# Reshaping a minibinder against a DUF86 domain-containing protein

The target, a DUF86 domain-containing protein from Desulfobacterales, offers a mostly helical surface where tyrosine, threonine and proline side chains lie among charged residues. A 68-residue minibinder covered it with its first helix. All structures and binding changes described here came from computation, not measurement.

Target sequence: MQKELDELNKATDVLTYSYTKCAKIGVSADLSEEELESFEALTGRFARLSDIIIQKVFRYFDVLDLENSGTVRDRINRAEKKGIIESAEDFIHIRLLRNEIAHEYKSDTIYSIFESVLELTPPLLNSVEKIISYSERYLK

Starting binder: GKEELRQMERLYNRLFAKGFYLQQLFDRAISRGKSPEKVAEERQALEDHQAYFAAFLVEFDPVKKENQ

Computed backbone of the complex, before any changes:
Amino acid sequence: MQKELDELNKATDVLTYSYTKCAKIGVSADLSEEELESFEALTGRFARLSDIIIQKVFRYFDVLDLENSGTVRDRINRAEKKGIIESAEDFIHIRLLRNEIAHEYKSDTIYSIFESVLELTPPLLNSVEKIISYSERYLK
Amino acid sequence: GKEELRQMERLYNRLFAKGFYLQQLFDRAISRGKSPEKVAEERQALEDHQAYFAAFLVEFDPVKKENQ
Repeated sequence: MQKELDELNKATDVLTYSYTKCAKIGVSADLSEEELESFEALTGRFARLSDIIIQKVFRYFDVLDLENSGTVRDRINRAEKKGIIESAEDFIHIRLLRNEIAHEYKSDTIYSIFESVLELTPPLLNSVEKIISYSERYLK
Repeated sequence: GKEELRQMERLYNRLFAKGFYLQQLFDRAISRGKSPEKVAEERQALEDHQAYFAAFLVEFDPVKKENQ
């Protein structure tokens, strides 16, 4: 549990750094090479935190709660019921976007990915403090 | 010290991102026609956060820290 929480916090810190930088830049047709590199880092950090939360943390909580059956959608729905996330709808979109990032698209879709990452990073980040609070129930 | 400054920068980044999230929730409550009670709840959460963040910035501003 502590190892997973340490990994979570580190991934959150680097994502929030990239988010703060990229949110101030915004997405436009005229991004510089340096700005594009910042957005690429943002997308990678978004994907990493998404995997840590959905594929590791939520799965681990489900195992500890004896509720580890079903699909990724079921896992996300259970996290909403537990109060760990505000919106299952947002996290389903986060999962879909993470899959888009993994499959890379032509350059004419990359700007759409950047816009979506900016939109979905805030709800992803919002879950972190709730995850940490929820995990305290397993400390004994 | 340097570690305290890094902790404050990490807090700044998380507060910055939370502001965008709370704005999204408020905007979504309006666009989806949520009840007046829900809209007021989201407005209050956003305004409370904005006041807290403004107070945080008085004591810590990463731009001013970099110039010193």

Each variant was compared with its parent, the best design up to that point. Mutated residues always belong to the binder.

## Asn13→Gln + Ala17→Arg

Asn13 lay against the target's Thr16 and hydrogen-bonded to its Thr20, while Ala17 touched its Tyr19. Computed binding fell sharply, and the starting design remained the parent. No reliable bound structure emerged. Arginine may have been too large for alanine's place, but either mutation could have been responsible.

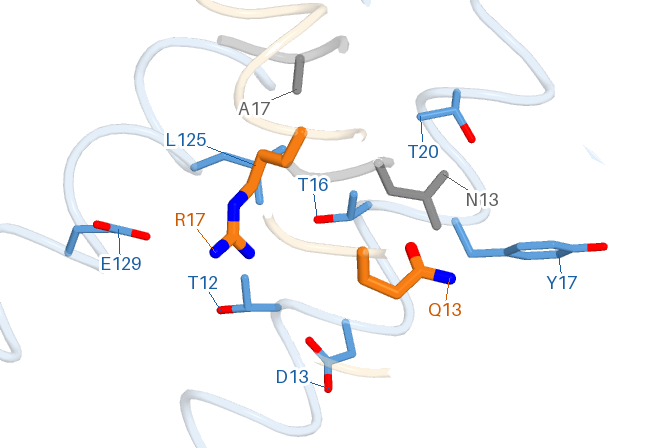
Asn13→Gln + Ala17→Arg near the target's Asp13, Thr16 and Thr20, with old side chains gray, new ones orange and target residues blue. Only one of the repeated predictions is pictured each time, with dashes for its possible hydrogen bonds; a bond that most other predictions lack is treated as absent in the text.

## Asn13→His + Leu25→Gln

Asn13 again supplied the contacts with the target's Thr16 and Thr20, whereas Leu25 had no lasting contact. This variant was expected to be a stronger binder and became the parent. His13 kept the hydrogen bond and also reached the target's Tyr17, and the binder's Tyr21 gained a hydrogen bond to the target's Asn126. Gln25 stayed off the interface. Either mutation might have produced the gain.

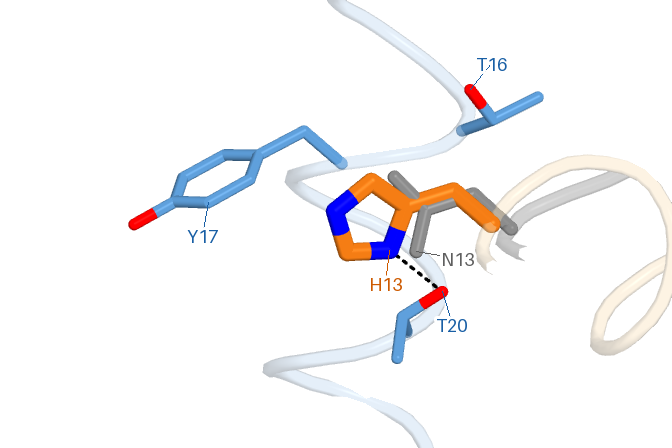
Asn13→His beside the target's Thr16, Tyr17 and Thr20.

## Phe20→Ala

Phe20 rested on the target's Tyr19 and Ala23. Computed binding went up, and alanine was carried forward. Ala20 touched the target's Tyr19 and Pro122, although His13 lost its hydrogen bond. Removing the bulky ring perhaps let the helix settle more comfortably.

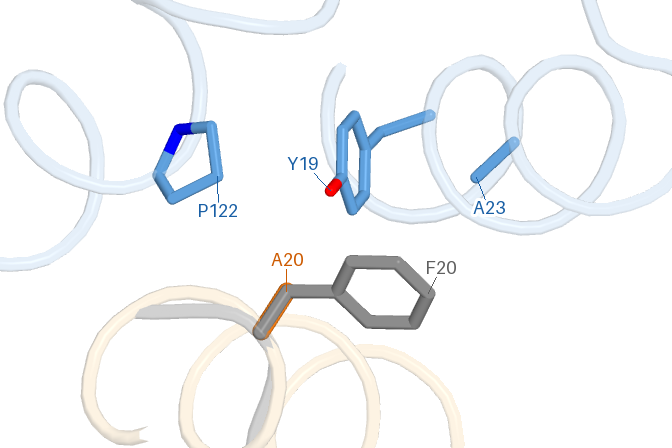
Phe20→Ala with the target's Tyr19, Ala23 and Pro122.

## His13→Asn

His13 now leaned on the target's Thr16, Tyr17 and Thr20. Restoring asparagine left predicted binding about level, so histidine stayed. Asn13 gave up the Tyr17 contact but recovered the hydrogen bond to Thr20, apparently an even trade.

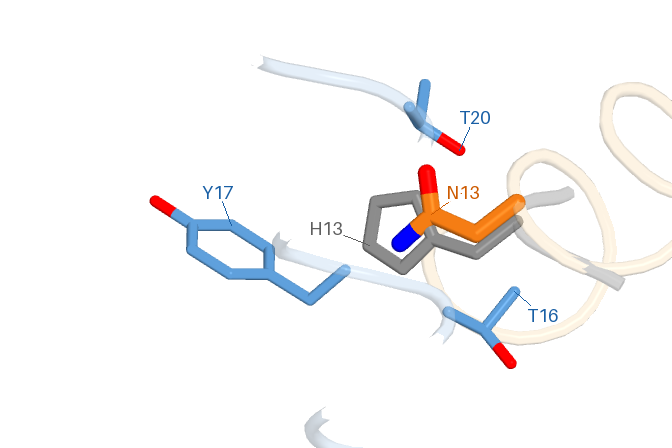
His13→Asn beside the target's Thr16, Tyr17 and Thr20.

## Phe16→Leu

Phe16 spread across the target's Tyr19, Thr20, Ala23 and Lys24. The variant was expected to be a much weaker binder and was dropped. Leu16 reached only Thr20, and the binder's Tyr12 lost its hydrogen bond to Lys24, though His13 regained its own to Thr20. A branched side chain probably could not replace a flat ring against Tyr19.

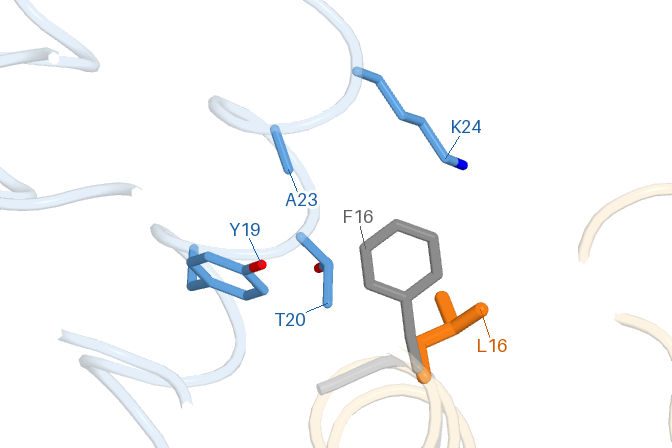
Phe16→Leu with the target's Tyr19, Thr20, Ala23 and Lys24.

## Gln24→Arg

Gln24 hydrogen-bonded to the backbone of the target's Glu119 and lay against its Pro122. Computed binding went down steeply, so glutamine was retained. The complex could not be modelled with confidence. A backbone hydrogen bond demands a precise distance, and the longer arginine may have overshot it.

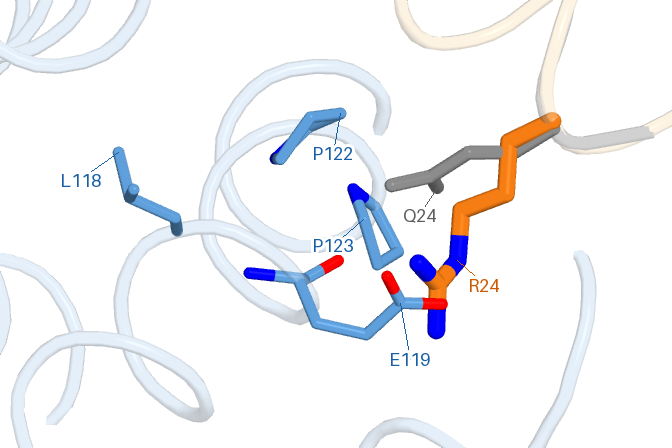
Gln24→Arg, overlaid on the parent's pose, near the target's Glu119 and Pro122.

## Arg10→Ile + Arg14→Trp + Arg28→Pro

Arg10 and Arg14 formed salt bridges with the target's Asp13, and Arg28 formed one with its Asp90. A far weaker binder was predicted, and the parent stood. No dependable pose was found. The mutations removed the charges behind these bridges, and proline tends to disrupt helices, but their separate effects were unknown.

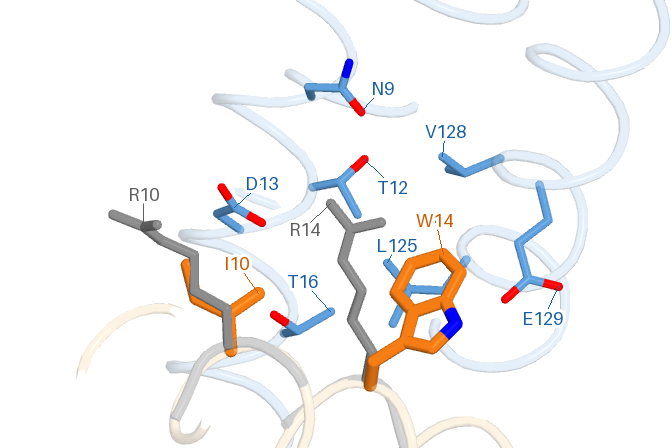
Arg10→Ile and Arg14→Trp, overlaid on the parent's pose, near the target's Asn9, Thr12 and Asp13.

## Arg28→Lys + Glu42→Arg + Lys65→Glu

Arg28 paired with the target's Asp90, while Glu42 and Lys65, on the second helix, made no persistent contact. Computed binding hardly moved, and none of the mutations was kept. Lys28 preserved the salt bridge, Arg42 formed another with the target's Glu86, and Glu65 remained free. The extra bridge brought no net benefit, perhaps because water competes well for exposed charges.

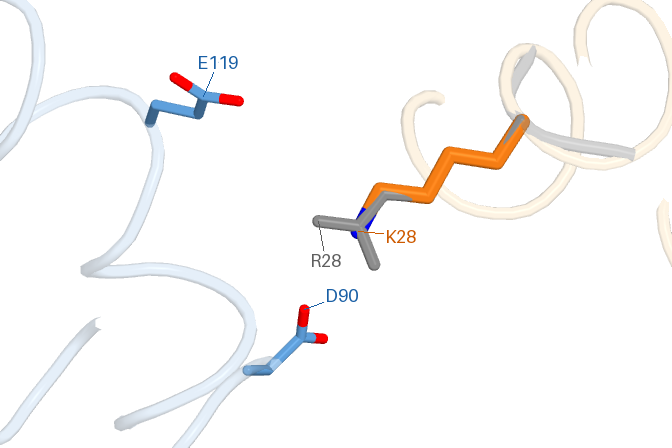
Arg28→Lys near the target's Asp90 and Glu119.

## Phe16→His

Phe16 covered the target's Tyr19, Thr20, Ala23 and Lys24. The variant was expected to bind about as well as the parent, which was retained. His16 touched Tyr19 and hydrogen-bonded to Thr20. The binder's His13 also bonded to Thr20, and its Arg14 to the backbone of the target's Asn9.

Like leucine, histidine lost the contacts with Ala23 and Lys24, along with Tyr12's hydrogen bond. Its flat ring against Tyr19, helped by the new polar contacts, likely made the difference.

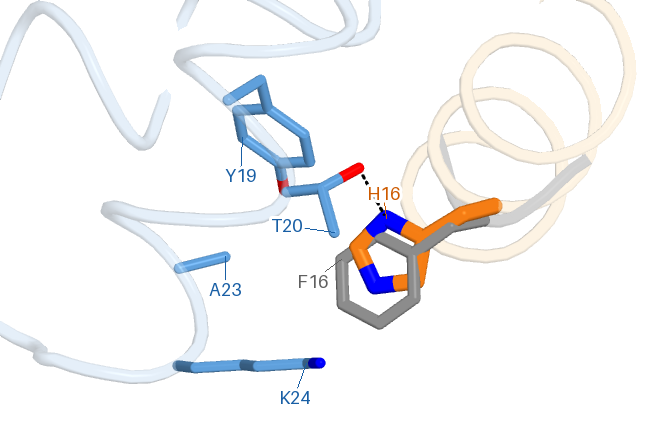
Phe16→His with the target's Tyr19, Thr20, Ala23 and Lys24.

## Arg28→Lys

Arg28, the partner of the target's Asp90, was here changed alone. Predicted binding was essentially unchanged, and arginine stayed. Lys28 held the same salt bridge, and the binder's Arg14 added a contact with the target's Thr16. Either positive side chain seemed to serve.

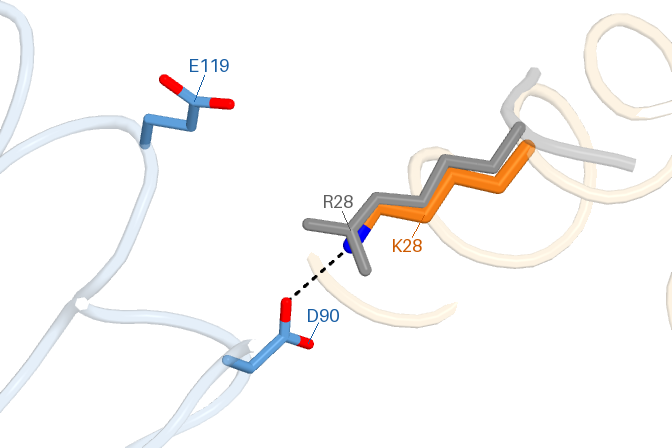
Arg28→Lys with the target's Asp90 and Glu119.

## Arg10→Asn + Ala20→Val + Arg28→Leu

Arg10 and Arg28 bridged to the target's Asp13 and Asp90 respectively, and Ala20 touched its Tyr19 and Pro122. Computed binding dropped greatly, leaving the parent in place. Asn10 offered Asp13 a hydrogen bond instead, Val20 kept alanine's contacts, and Leu28 lost hold of the target. Elsewhere, His13 regained its hydrogen bond and Phe16 slipped off the target's Lys24. The lost salt bridges were plausible causes, though valine's added bulk could also have mattered.

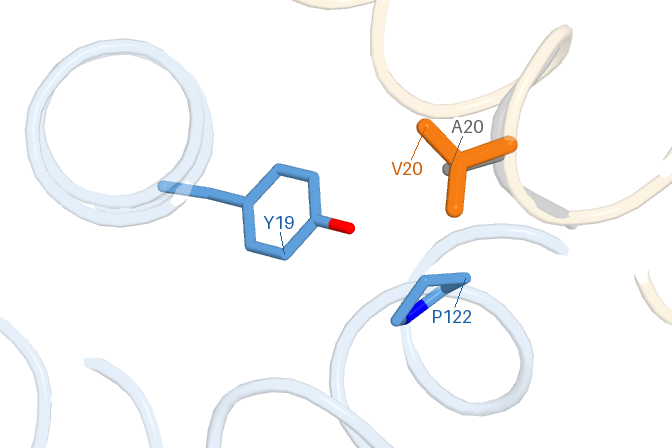
Ala20→Val beside the target's Tyr19 and Pro122.

## Phe26→Leu

Phe26 had no regular contact with the target. The modelled binding stayed much the same, and the mutation was not adopted. Leu26 also lay outside the interface, which probably explained the indifference.

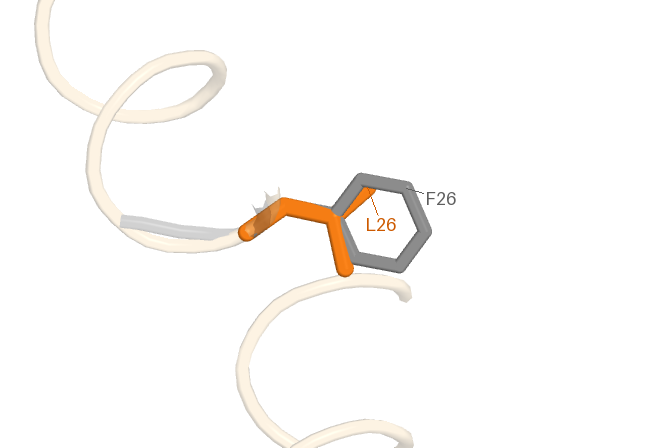
Phe26→Leu, with no target residue near enough to be drawn.

## His13→Asn + Phe26→Leu + Pro62→Lys

His13 touched the target's Thr16, Tyr17 and Thr20, while Phe26 and Pro62 made no sustained contact. Together these mutations were expected to give a stronger binder, and all were carried forward. Asn13 lay against Thr16 and Tyr17 and hydrogen-bonded to Thr20, while Leu26 and Lys62 stayed clear of the target.

The first two mutations had each been neutral alone. Replacing proline may have steadied the second helix, but that change was never isolated, and the contacts did not settle the cause.

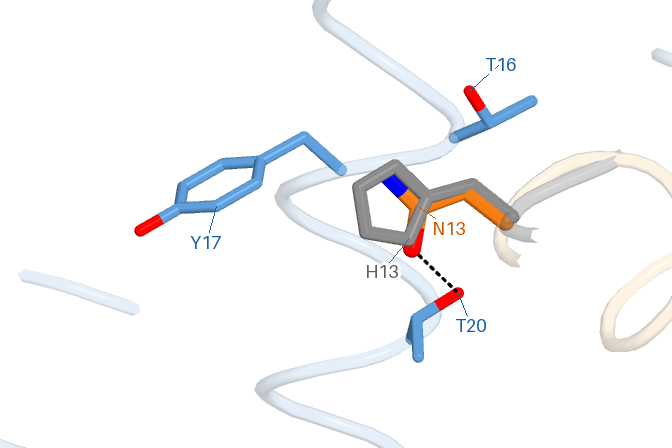
His13→Asn with the target's Thr16, Tyr17 and Thr20.

## Tyr21→Lys

Tyr21 lay over the target's Pro122, Pro123 and Asn126, hydrogen-bonding to the last. Computed binding plunged, and tyrosine was kept. The variant yielded no trustworthy complex. Aromatic rings stack well on prolines, and a flexible, charged lysine presumably could not supply that flat surface.

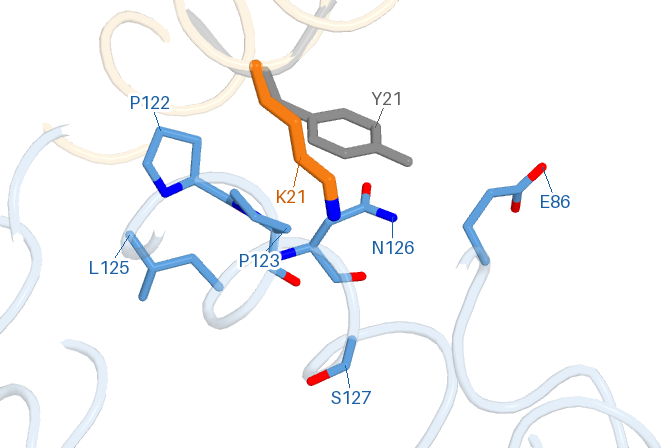
Tyr21→Lys, overlaid on the parent's pose, near the target's Pro122, Pro123 and Asn126.

## Phe16→Glu + Tyr21→Gln + Arg32→Leu

Phe16 covered the patch around the target's Tyr19, Tyr21 covered its Pro122 and Pro123, and Arg32 only grazed its Glu89. This combination was expected to be a far weaker binder and was discarded. Its placement on the target was uncertain. Losing both rings fitted the earlier results at those positions, although no single mutation could be blamed.

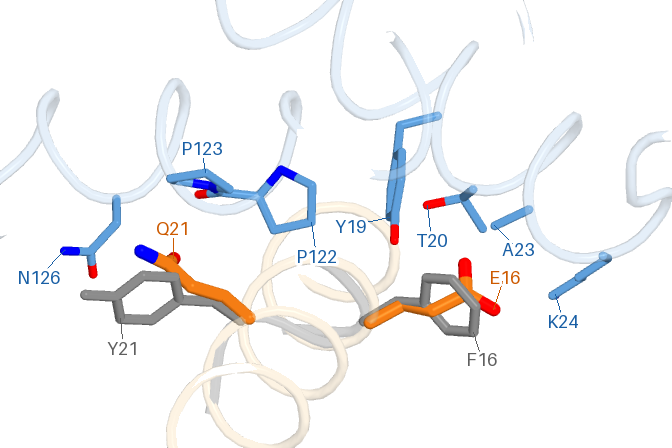
Phe16→Glu and Tyr21→Gln, overlaid on the parent's pose, near the target's Tyr19, Thr20, Pro122 and Pro123.

## Arg28→Lys

In the current parent, Arg28 still paired with the target's Asp90. Computed binding held roughly steady, so arginine remained. Lysine again formed the salt bridge, suggesting that charge mattered more than shape here.

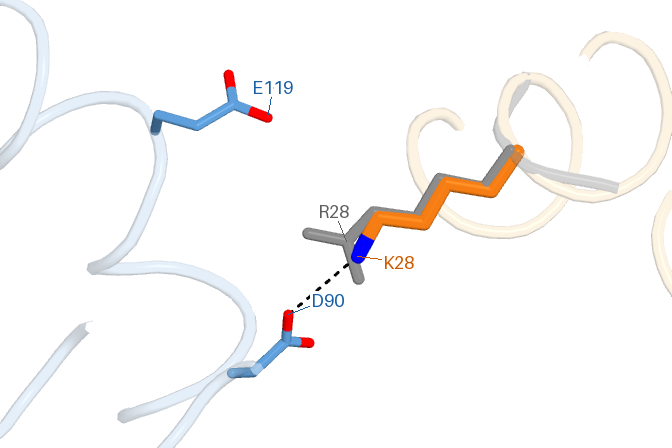
Arg28→Lys beside the target's Asp90 and Glu119.

## What the target asks of a binder

The best design differed from the start by Phe20→Ala + Leu25→Gln + Phe26→Leu + Pro62→Lys, with position 13 back at asparagine. It was predicted to bind far more strongly than the starting design, through a confidently modelled interface.

Final binder: GKEELRQMERLYNRLFAKGAYLQQQLDRAISRGKSPEKVAEERQALEDHQAYFAAFLVEFDKVKKENQ

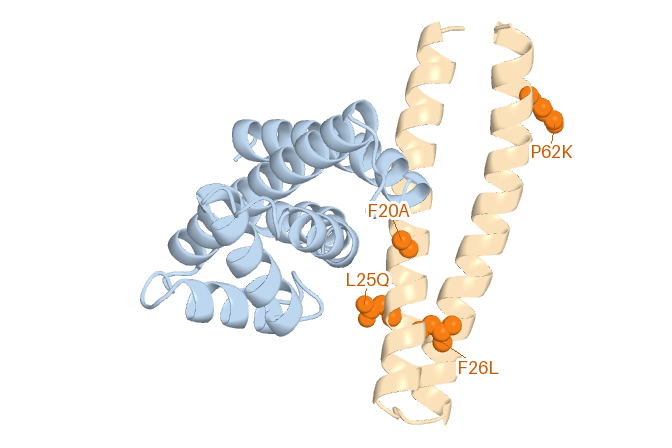
The final complex, with the target pale blue, the binder pale orange and side chains that differ from the start as orange spheres.

The predictions favored flat rings at two binder positions: phenylalanine or histidine at 16, against the target's Tyr19 and Thr20, and tyrosine at 21, over its Pro122 and Pro123. They preferred a small alanine at 20, glutamine at 24 for the backbone of the target's Glu119, and asparagine or histidine at 13 beside its Thr20.

Designs that fared well also kept alanine at 17, arginines at 10 and 14 near the target's Asp13, and arginine or lysine at 28 for its Asp90, though these features were only removed in combined mutations. The predictions argued against leucine at 16, lysine at 21, arginine at 24, a bulky ring at 20, and stripping several positive charges at once.